The target is a nucleotidyltransferase family protein from Solirubrobacter. Its site combines a mostly hydrophobic, alanine-rich helix with neighboring loops and a charged patch.

Target sequence: MTTSDAPSPADLPSQRGEIWNDTDAIARHRAMTPSQRLTLAIEVSRAALLFARAGGAVDVASTFDPAGLVAALKEACVDYVIVGGLAGAAHGVVRASADIDLVPSPSETLAALSSLGAAYADDVIRTRWGDVHFQRGLSYLQLRDNALAVRLGDANAAVCSLADFRSMKLALARPRDLIDLAELDELHAAST

The starting design is a 64-residue helical minibinder: MEEYKDKMLSFIDYYLEEGIIEEVEIEMVLETFEDVLFKYFPDEEDVKRAIEEVREELKEERRQ

Predicted structure:
């Protein structure tokens, strides 16, 4: 019935959020494409928002549809790069997210971006696709030059590079950001 | 509070059945639900309790 396992990779000290150190989960997520990871994160995010609403939370966005947003931005010829939680998910930090974070091209006026929905908070617009946080303090040109095209629905989403994502997390350096960076490093470590 | 526990359970069961997630991913999913729920509910202990109840229910289901 019970057997002692042979020695395995060292069990890592664990706090909340360290399940990425589970060898089987890391291997599975390493095998996913950025598109698969992003799709999973979107479904988990949509579910988490539904759970919050079912539990009686107020002020929860009624939808979370980054694929619809990306299609709409393409149709409107709005240039952008996805950053934040969804970018992390594409690279392997798969977490639920309450917002869609993007950096718009500086040529996009606030009026044009505001046509997507109603202002909800500073730099957040509540759209029919979810809450969109427009991150204007970041260098669009660098993000754009390094961005990946990641399949999302019938379109390709522009998602910031792994290196740029790491740089943003390092600049924040909150305890969760450092945990995310360590998990990300393990997922992307070269196998030898 | 009971409403979102049932929804979490149904979501995880469906995604396991469809092969979208594997059993080794259940803890990741639960912890990431916790993160979003903490944003919306001020009583973190209630959220933790609800997540723990879902975890225990899933363990019971998987024993069969």
């Amino acid at each position: 019935m019970t057997t002692s396992d042979a020695p395995s990779p060292a069990d890592l000290p664990s706090q909340r959020g360290e399940i990425w150190n589970d060898t089987d989960a890391i291997a599975r997520h390493r095998a996913m494409t950025p598109s698969q990871r992003l799709t999973l994160a979107i479904e988990v995010s949509r579910a988490a928002l539904l759970f919050a609403r079912a539990g009686g939370a107020v002020d929860v966005a009624s939808t979370f549809d980054p694929a619809g947003l990306v299609a709409a931005l393409k149709e409107a010829c709005v240039d952008y790069v996805i950053v934040g939680g969804l970018a992390g998910a594409a690279h392997g930090v798969v977490r639920a997210s309450a917002d869609i974070d993007l950096v718009p091209s500086p040529s996009e006026t606030l009026a044009a971006l505001s046509s997507l929905g109603a202002a909800y908070a500073d730099d957040v617009i509540r759209t029919r696709w979810g809450d969109v946080h427009f991150q204007r303090g970041l260098s669009y040109l660098q993000l754009r030059d390094n961005a990946l095209a990641v399949r999302l629905g019938d379109a390709n989403a522009a998602v910031c590079s792994l290196a740029d994502f790491r740089s943003m997390k390092l600049a924040l350096a909150r305890p969760r950001d450092l945990i995310d960076l360590a998990e990300l490093d393990e997922l992307h470590a070269a196998s030898t | 509070m009971e409403e979102y526990k049932d929804k979490m359970l149904s979501f995880i069961d469906y995604y396991l059945e469809e092969g979208i997630i594997e059993e080794v991913e259940i803890e990741m999913v639960l912890e990431t639900f916790e993160d979003v729920l903490f944003k919306y509910f001020p009583d973190e202990e209630d959220v933790k309790r609800a997540i723990e109840e879902v975890r225990e229910e899933l363990k019971e289901e998987r024993r069969q």

None of these binders has been made or tested; all structures and binding effects are predictions. Each round makes substitutions in the parent, the best binder so far, and only an improvement replaces it.

## Round 1: Position 4

Suppose we change Tyr4 to His. Is binding predicted to drop?

Result: No, it is predicted to stay about level. In the binder's first helix, Tyr4 rests against target Phe51 and Gly55. Histidine trades Phe51 for Ala54 and hydrogen-bonds to the Gly55 backbone, apparently an even exchange.

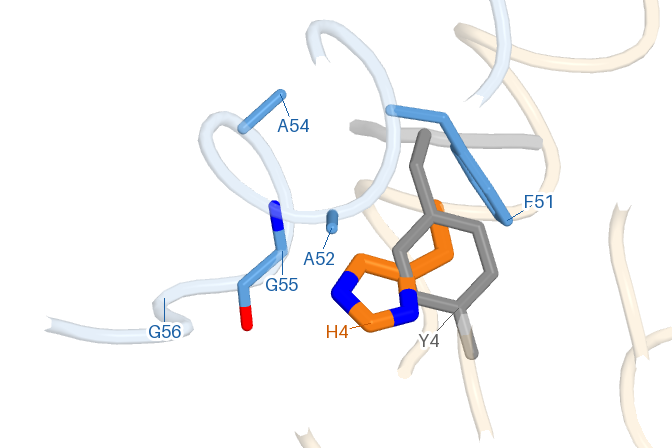
Tyr4 to His near target Phe51 and Gly55, with the old side chain gray, the new one orange and target residues blue. Here and below, any dashes link polar atoms that lie close in one sampled model; the text counts only contacts that most of the models share.

## Round 2: Position 32

Is predicted binding better after Thr32 to Ser, or not?

Result: Far better. Both residues, in the second helix, touch target Arg95 and hydrogen-bond to the Ala96 backbone, but serine also nestles against Ala96. Losing threonine's methyl group probably allows a closer fit to this loop. Ser32 joins the parent.

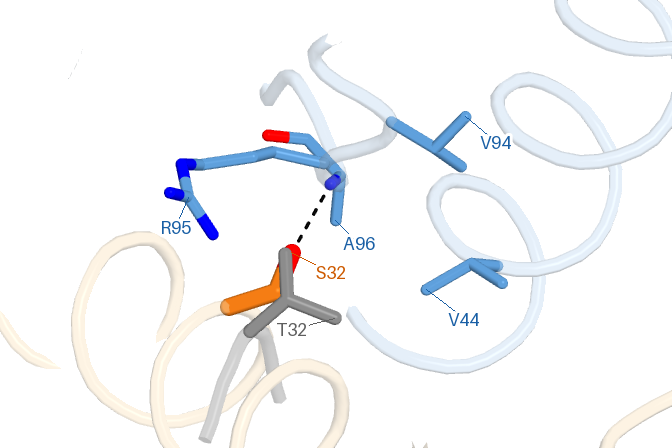
Thr32 to Ser beside target Arg95 and Ala96.

## Round 3: Positions 1, 8 and 15

Do Met1 to Gln, Met8 to Trp and Tyr15 to Asn disrupt association with the target?

Result: Yes, predicted association is severely disrupted. Asn15 loses tyrosine's hydrogen bond to target Glu43, and Gln1 gives up a marginal contact. Trp8 still meets target Phe51, but binder Tyr4 and Lys7 leave that ring, possibly crowded out.

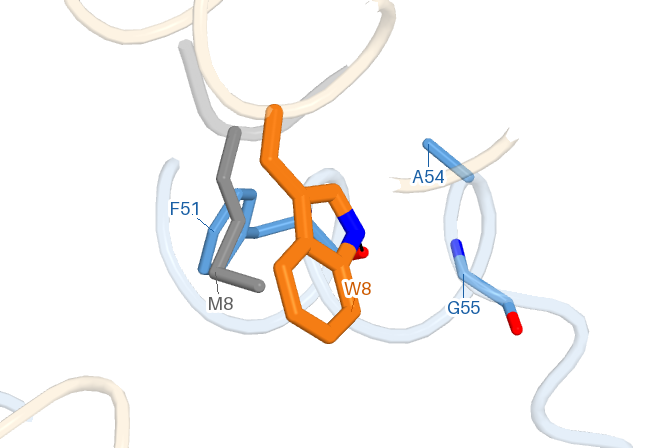
Met8 to Trp near target Phe51, with the old binder overlaid on the new pose.

## Round 4: Position 11

Assume Phe11 to Trp is introduced. Is binding predicted to fall?

Result: No, it is predicted to rise. The larger first-helix ring keeps target Ala47 and Phe51 and also reaches Val44. Covering more hydrophobic surface seems to outweigh contacts lost by binder Tyr4 and Val36. Trp11 carries forward.

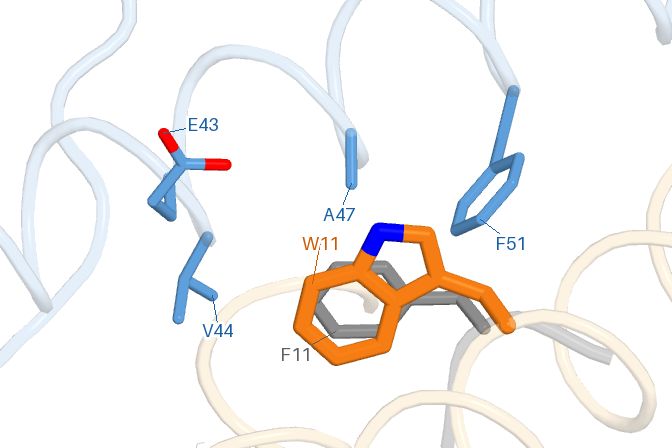
Phe11 to Trp beside target Val44, Ala47 and Phe51.

## Round 5: Positions 25, 32 and 61

Is modelled binding better after Glu25 to Asp, Ser32 to Thr and Glu61 to Lys?

Result: No, it is far worse. Thr32 loses target Ala96, bonding to the Val94 backbone instead. The shorter Asp25 keeps its polar links to target Arg28 and His29 but fits less snugly against His29. Binder position 61 has no stable contact. Reversing round 2 is a likely contributor.

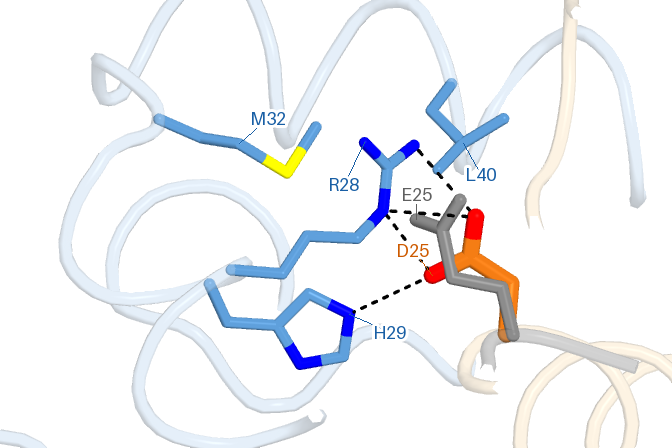
Glu25 to Asp near target Arg28 and His29.

## Round 6: Positions 29, 41 and 63

Do Val29 to Tyr, Phe41 to Ala and Arg63 to Tyr disrupt association?

Result: No, predicted association is essentially unaffected. Tyr29 leans on target Val44 and hydrogen-bonds to His29, while trimming the binder's loop residue Phe41 gives up target Ala52, Gly55 and Ala57. Gain and loss may cancel. Binder position 63 stays off the interface.

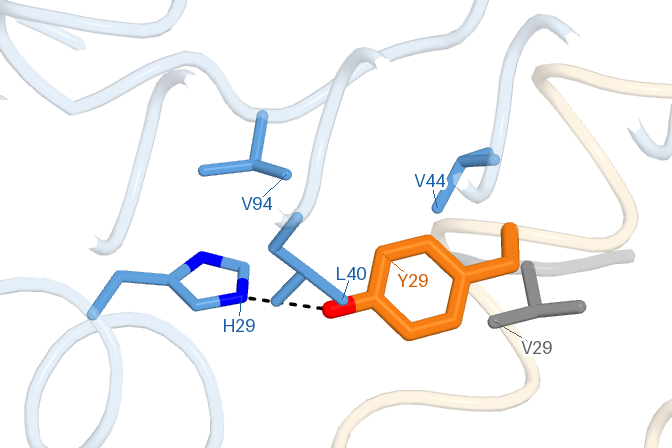
Val29 to Tyr near target His29 and Val44.

## Round 7: Positions 3, 15 and 25

Suppose we change Glu3 to Met, Tyr15 to Ile and Glu25 to Lys. Is binding expected to drop?

Result: Yes, a large drop is predicted. Lys25 replaces the salt bridge to target Arg28 with a potentially repulsive positive charge, and Ile15 cannot hydrogen-bond to target Glu43. Met3 finds no lasting contact. The binder also shifts, losing its Ile20 backbone bond to Arg28.

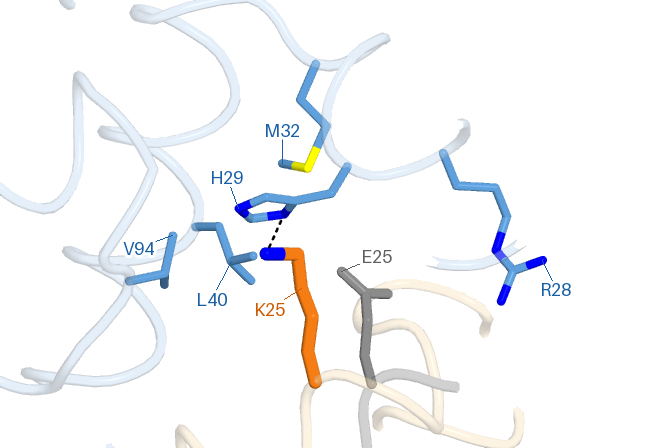
Glu25 to Lys beside target Arg28 and His29.

## Round 8: Positions 3, 8 and 43

Is computed binding better after Glu3 to Asn, Met8 to Ser and Asp43 to Asn, or not?

Result: It is worse. Binder positions 3 and 43 have little or no contact either way. Ser8 still touches target Phe51 but probably covers it poorly. Binder Phe33 also loses target Val44.

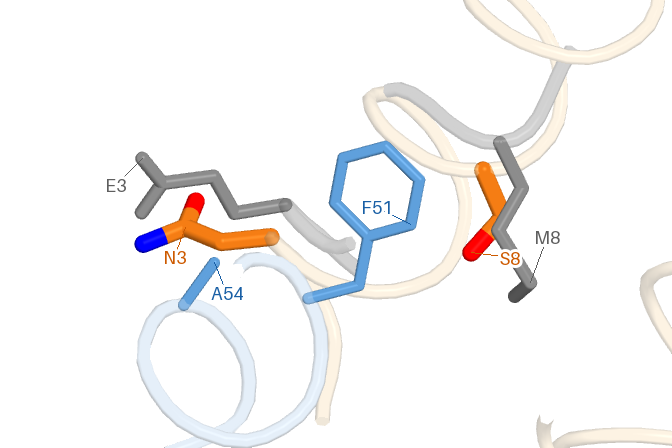
Met8 to Ser and Glu3 to Asn near target Phe51 and Ala54.

## Round 9: Positions 7, 24 and 36

Do Lys7 to Leu, Val24 to Ser and Val36 to Ile disrupt association?

Result: No, predicted association improves. Ile36, in the second helix, keeps target Ala48 and extends to the loop at Ala96, Ser97 and Ala98. Leu7 retains target Phe51 but leaves Ala54, while Ser24 keeps valine's partners. Better filling by isoleucine is plausible, though not isolated. All three enter the parent.

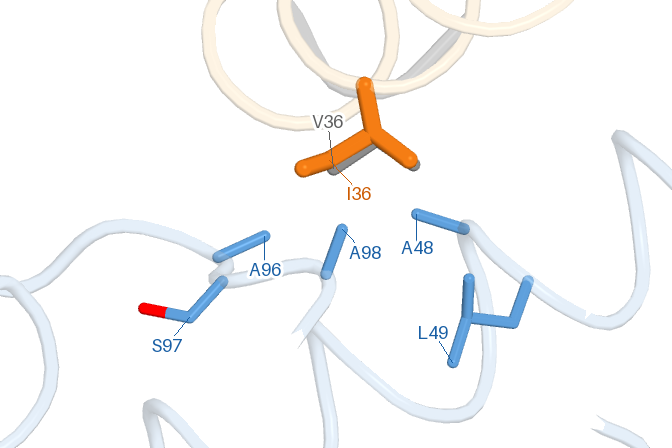
Val36 to Ile beside target Ala48, Ala96, Ser97 and Ala98.

## Round 10: Position 33

Assume Phe33 to Leu is introduced. Is binding predicted to drop?

Result: Yes, sharply. From the second helix, Phe33 spans target Val44, Ala47, Ala48 and Phe51. Leucine reaches only Ala48 and Phe51. The small alanines seem to leave room that a broad ring fills better.

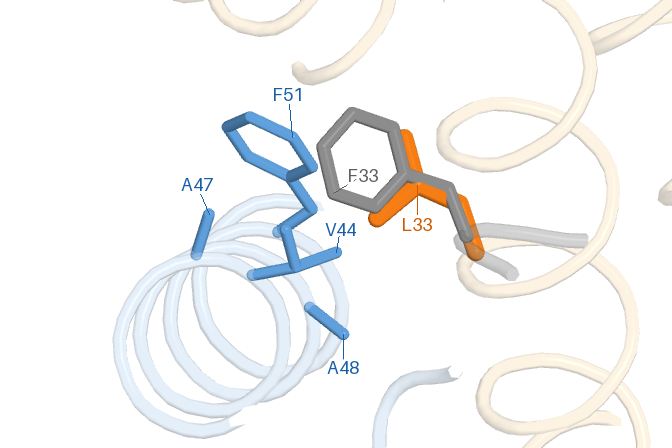
Phe33 to Leu among target Val44, Ala47, Ala48 and Phe51.

## Round 11: Positions 4, 27 and 40

Is predicted binding better after Tyr4 to Gln, Glu27 to Lys and Tyr40 to Phe?

Result: Not better; about unchanged. Phe40 preserves contact with target Leu49, Ala52, Ala57 and Val60, suggesting that tyrosine's hydroxyl is dispensable. Gln4 still meets target Phe51, while Lys27 only grazes target Trp20, where glutamate rests.

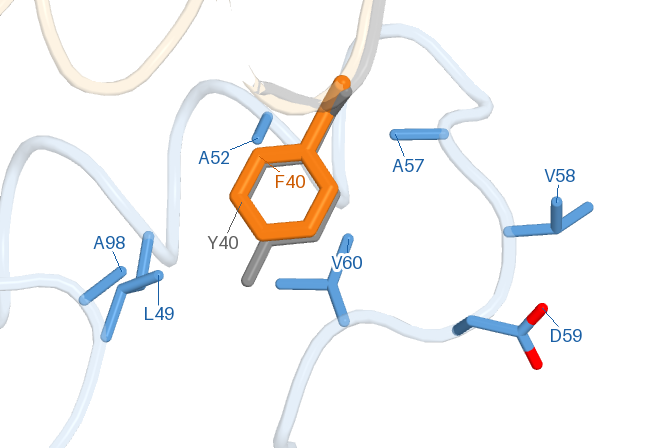
Tyr40 to Phe near target Leu49, Ala52, Ala57 and Val60.

## Round 12: Positions 7, 8 and 31

Do Leu7 to Gln, Met8 to Leu and Glu31 to Tyr disrupt association?

Result: Yes, modelled association is much weaker. Tyr31 settles against target Trp20 and Arg95, but binder Leu37 and Tyr40 lose target Phe51 and Ala52, respectively. Gln7 and Leu8 remain beside Phe51, perhaps with less suitable polarity and shape.

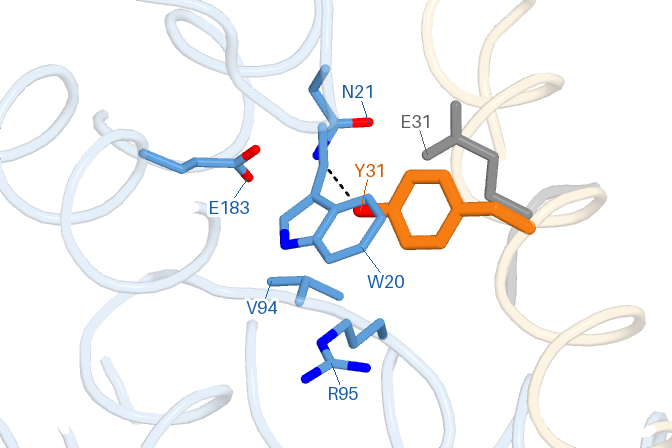
Glu31 to Tyr near target Trp20 and Arg95.

## Round 13: Position 25

Suppose we change Glu25 to Gln. Is binding predicted to fall?

Result: No, it is predicted to hold roughly steady. This second-helix residue loses its salt bridge to target Arg28, yet still lies against it and hydrogen-bonds to target His29. Reach and hydrogen bonding may matter more here than negative charge.

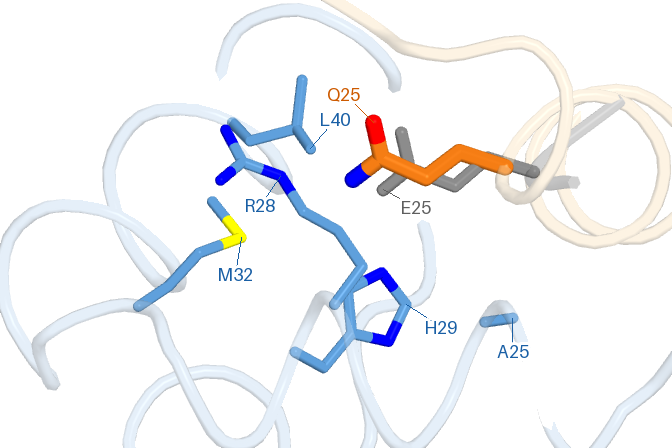
Glu25 to Gln beside target Arg28 and His29.

## Round 14: Position 8

Is expected binding better after Met8 to Gln, or not?

Result: It is worse. Both side chains touch target Phe51, but with glutamine, binder Leu37 loses that ring. A polar amide probably suits the aromatic surface less well than methionine's flexible, nonpolar chain.

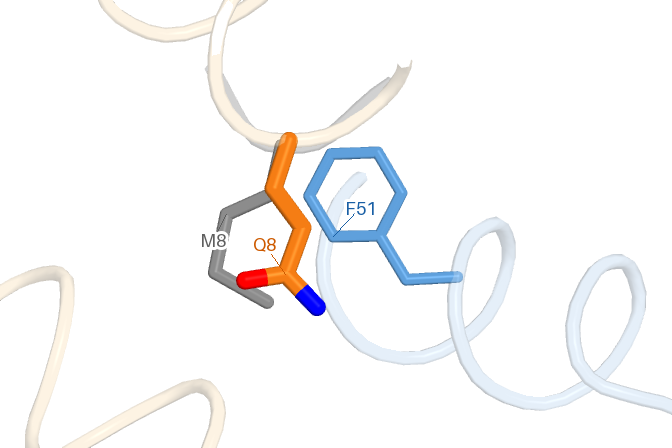
Met8 to Gln beside target Phe51.

## Round 15: Positions 26, 27 and 33

Do Ile26 to Ala, Glu27 to Arg and Phe33 to Leu disrupt association?

Result: Yes, predicted association suffers badly. Ala26 and Arg27 both leave target Trp20, the arginine moving to Glu18 and Ile19. Leu33 again misses target Val44 and Ala47 and, judging by round 10, could explain much of the decline.

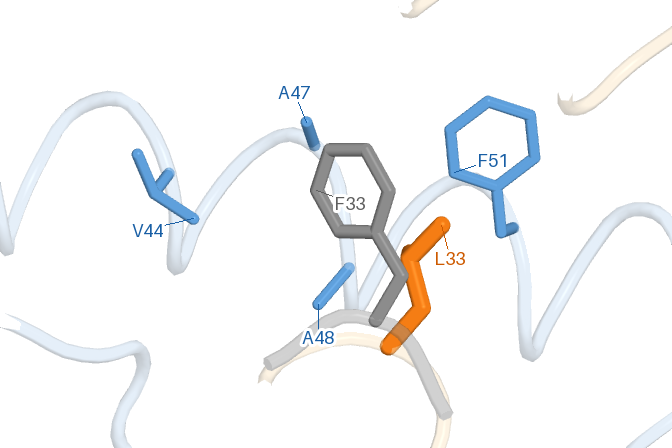
Phe33 to Leu near target Val44, Ala47 and Phe51.

## Round 16: Positions 8, 23 and 25

Assume Met8 to Ile, Glu23 to Phe and Glu25 to Asp are introduced. Is binding predicted to drop?

Result: Yes, steeply. Ile8 keeps target Phe51, Asp25 keeps target Arg28 and His29, and Phe23 loses only a faint contact with target Trp20. The contacts do not explain so large a drop.

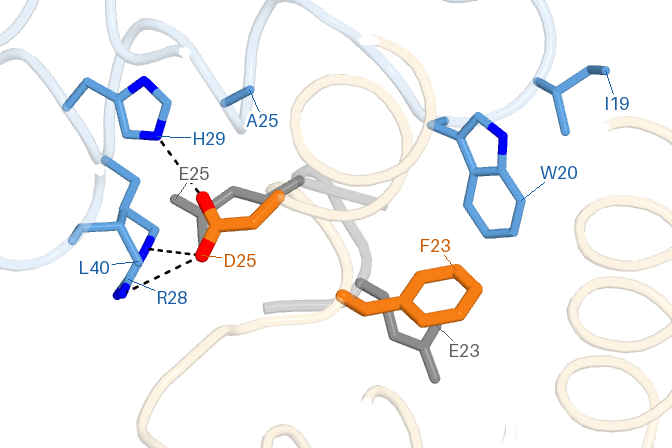
Glu25 to Asp and Glu23 to Phe near target Trp20, Arg28 and His29.

## Round 17: Position 37

Is predicted binding better after Leu37 to Phe?

Result: No, it is about the same. The second-helix ring keeps target Phe51 and Ala52 and adds Ala48, but binder Tyr40 loses Ala52, possibly offsetting the gain.

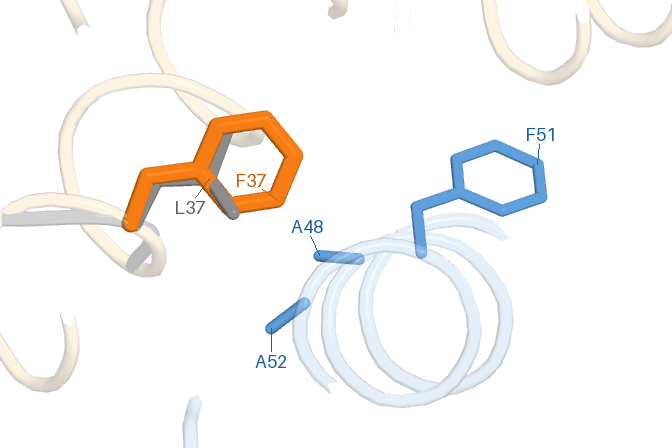
Leu37 to Phe beside target Ala48, Phe51 and Ala52.

## What this target wants

The best design comes from round 9 and is predicted to bind far better than the start. It carries Lys7 to Leu, Phe11 to Trp, Val24 to Ser, Thr32 to Ser and Val36 to Ile.

Final sequence: MEEYKDLMLSWIDYYLEEGIIEESEIEMVLESFEDILFKYFPDEEDVKRAIEEVREELKEERRQ

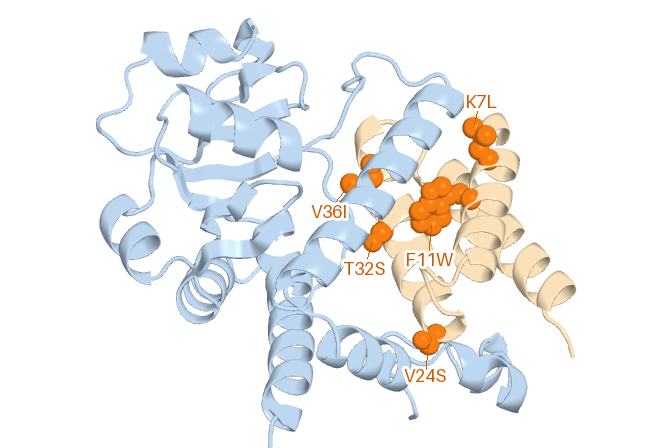
The final complex, with the target pale blue, the binder pale orange and substituted side chains as orange spheres.

The predictions favor broad hydrophobic coverage of the target helix from Val44 to Ala52, with large rings at binder positions 11 and 33 and methionine at 8. Against the target's Ala96 loop, they favor a small serine at 32 and possibly isoleucine at 36. Near target Arg28 and His29, position 25 accepts glutamate or glutamine. Positions 4, 37 and 40 appear to tolerate some variation.

They disfavor leucine at 33, threonine at 32 and glutamine at 8. Aspartate or lysine at 25, other replacements for binder Met8, and losing binder Tyr15's hydrogen bond to target Glu43 also look risky, though those warnings come only from combined substitutions.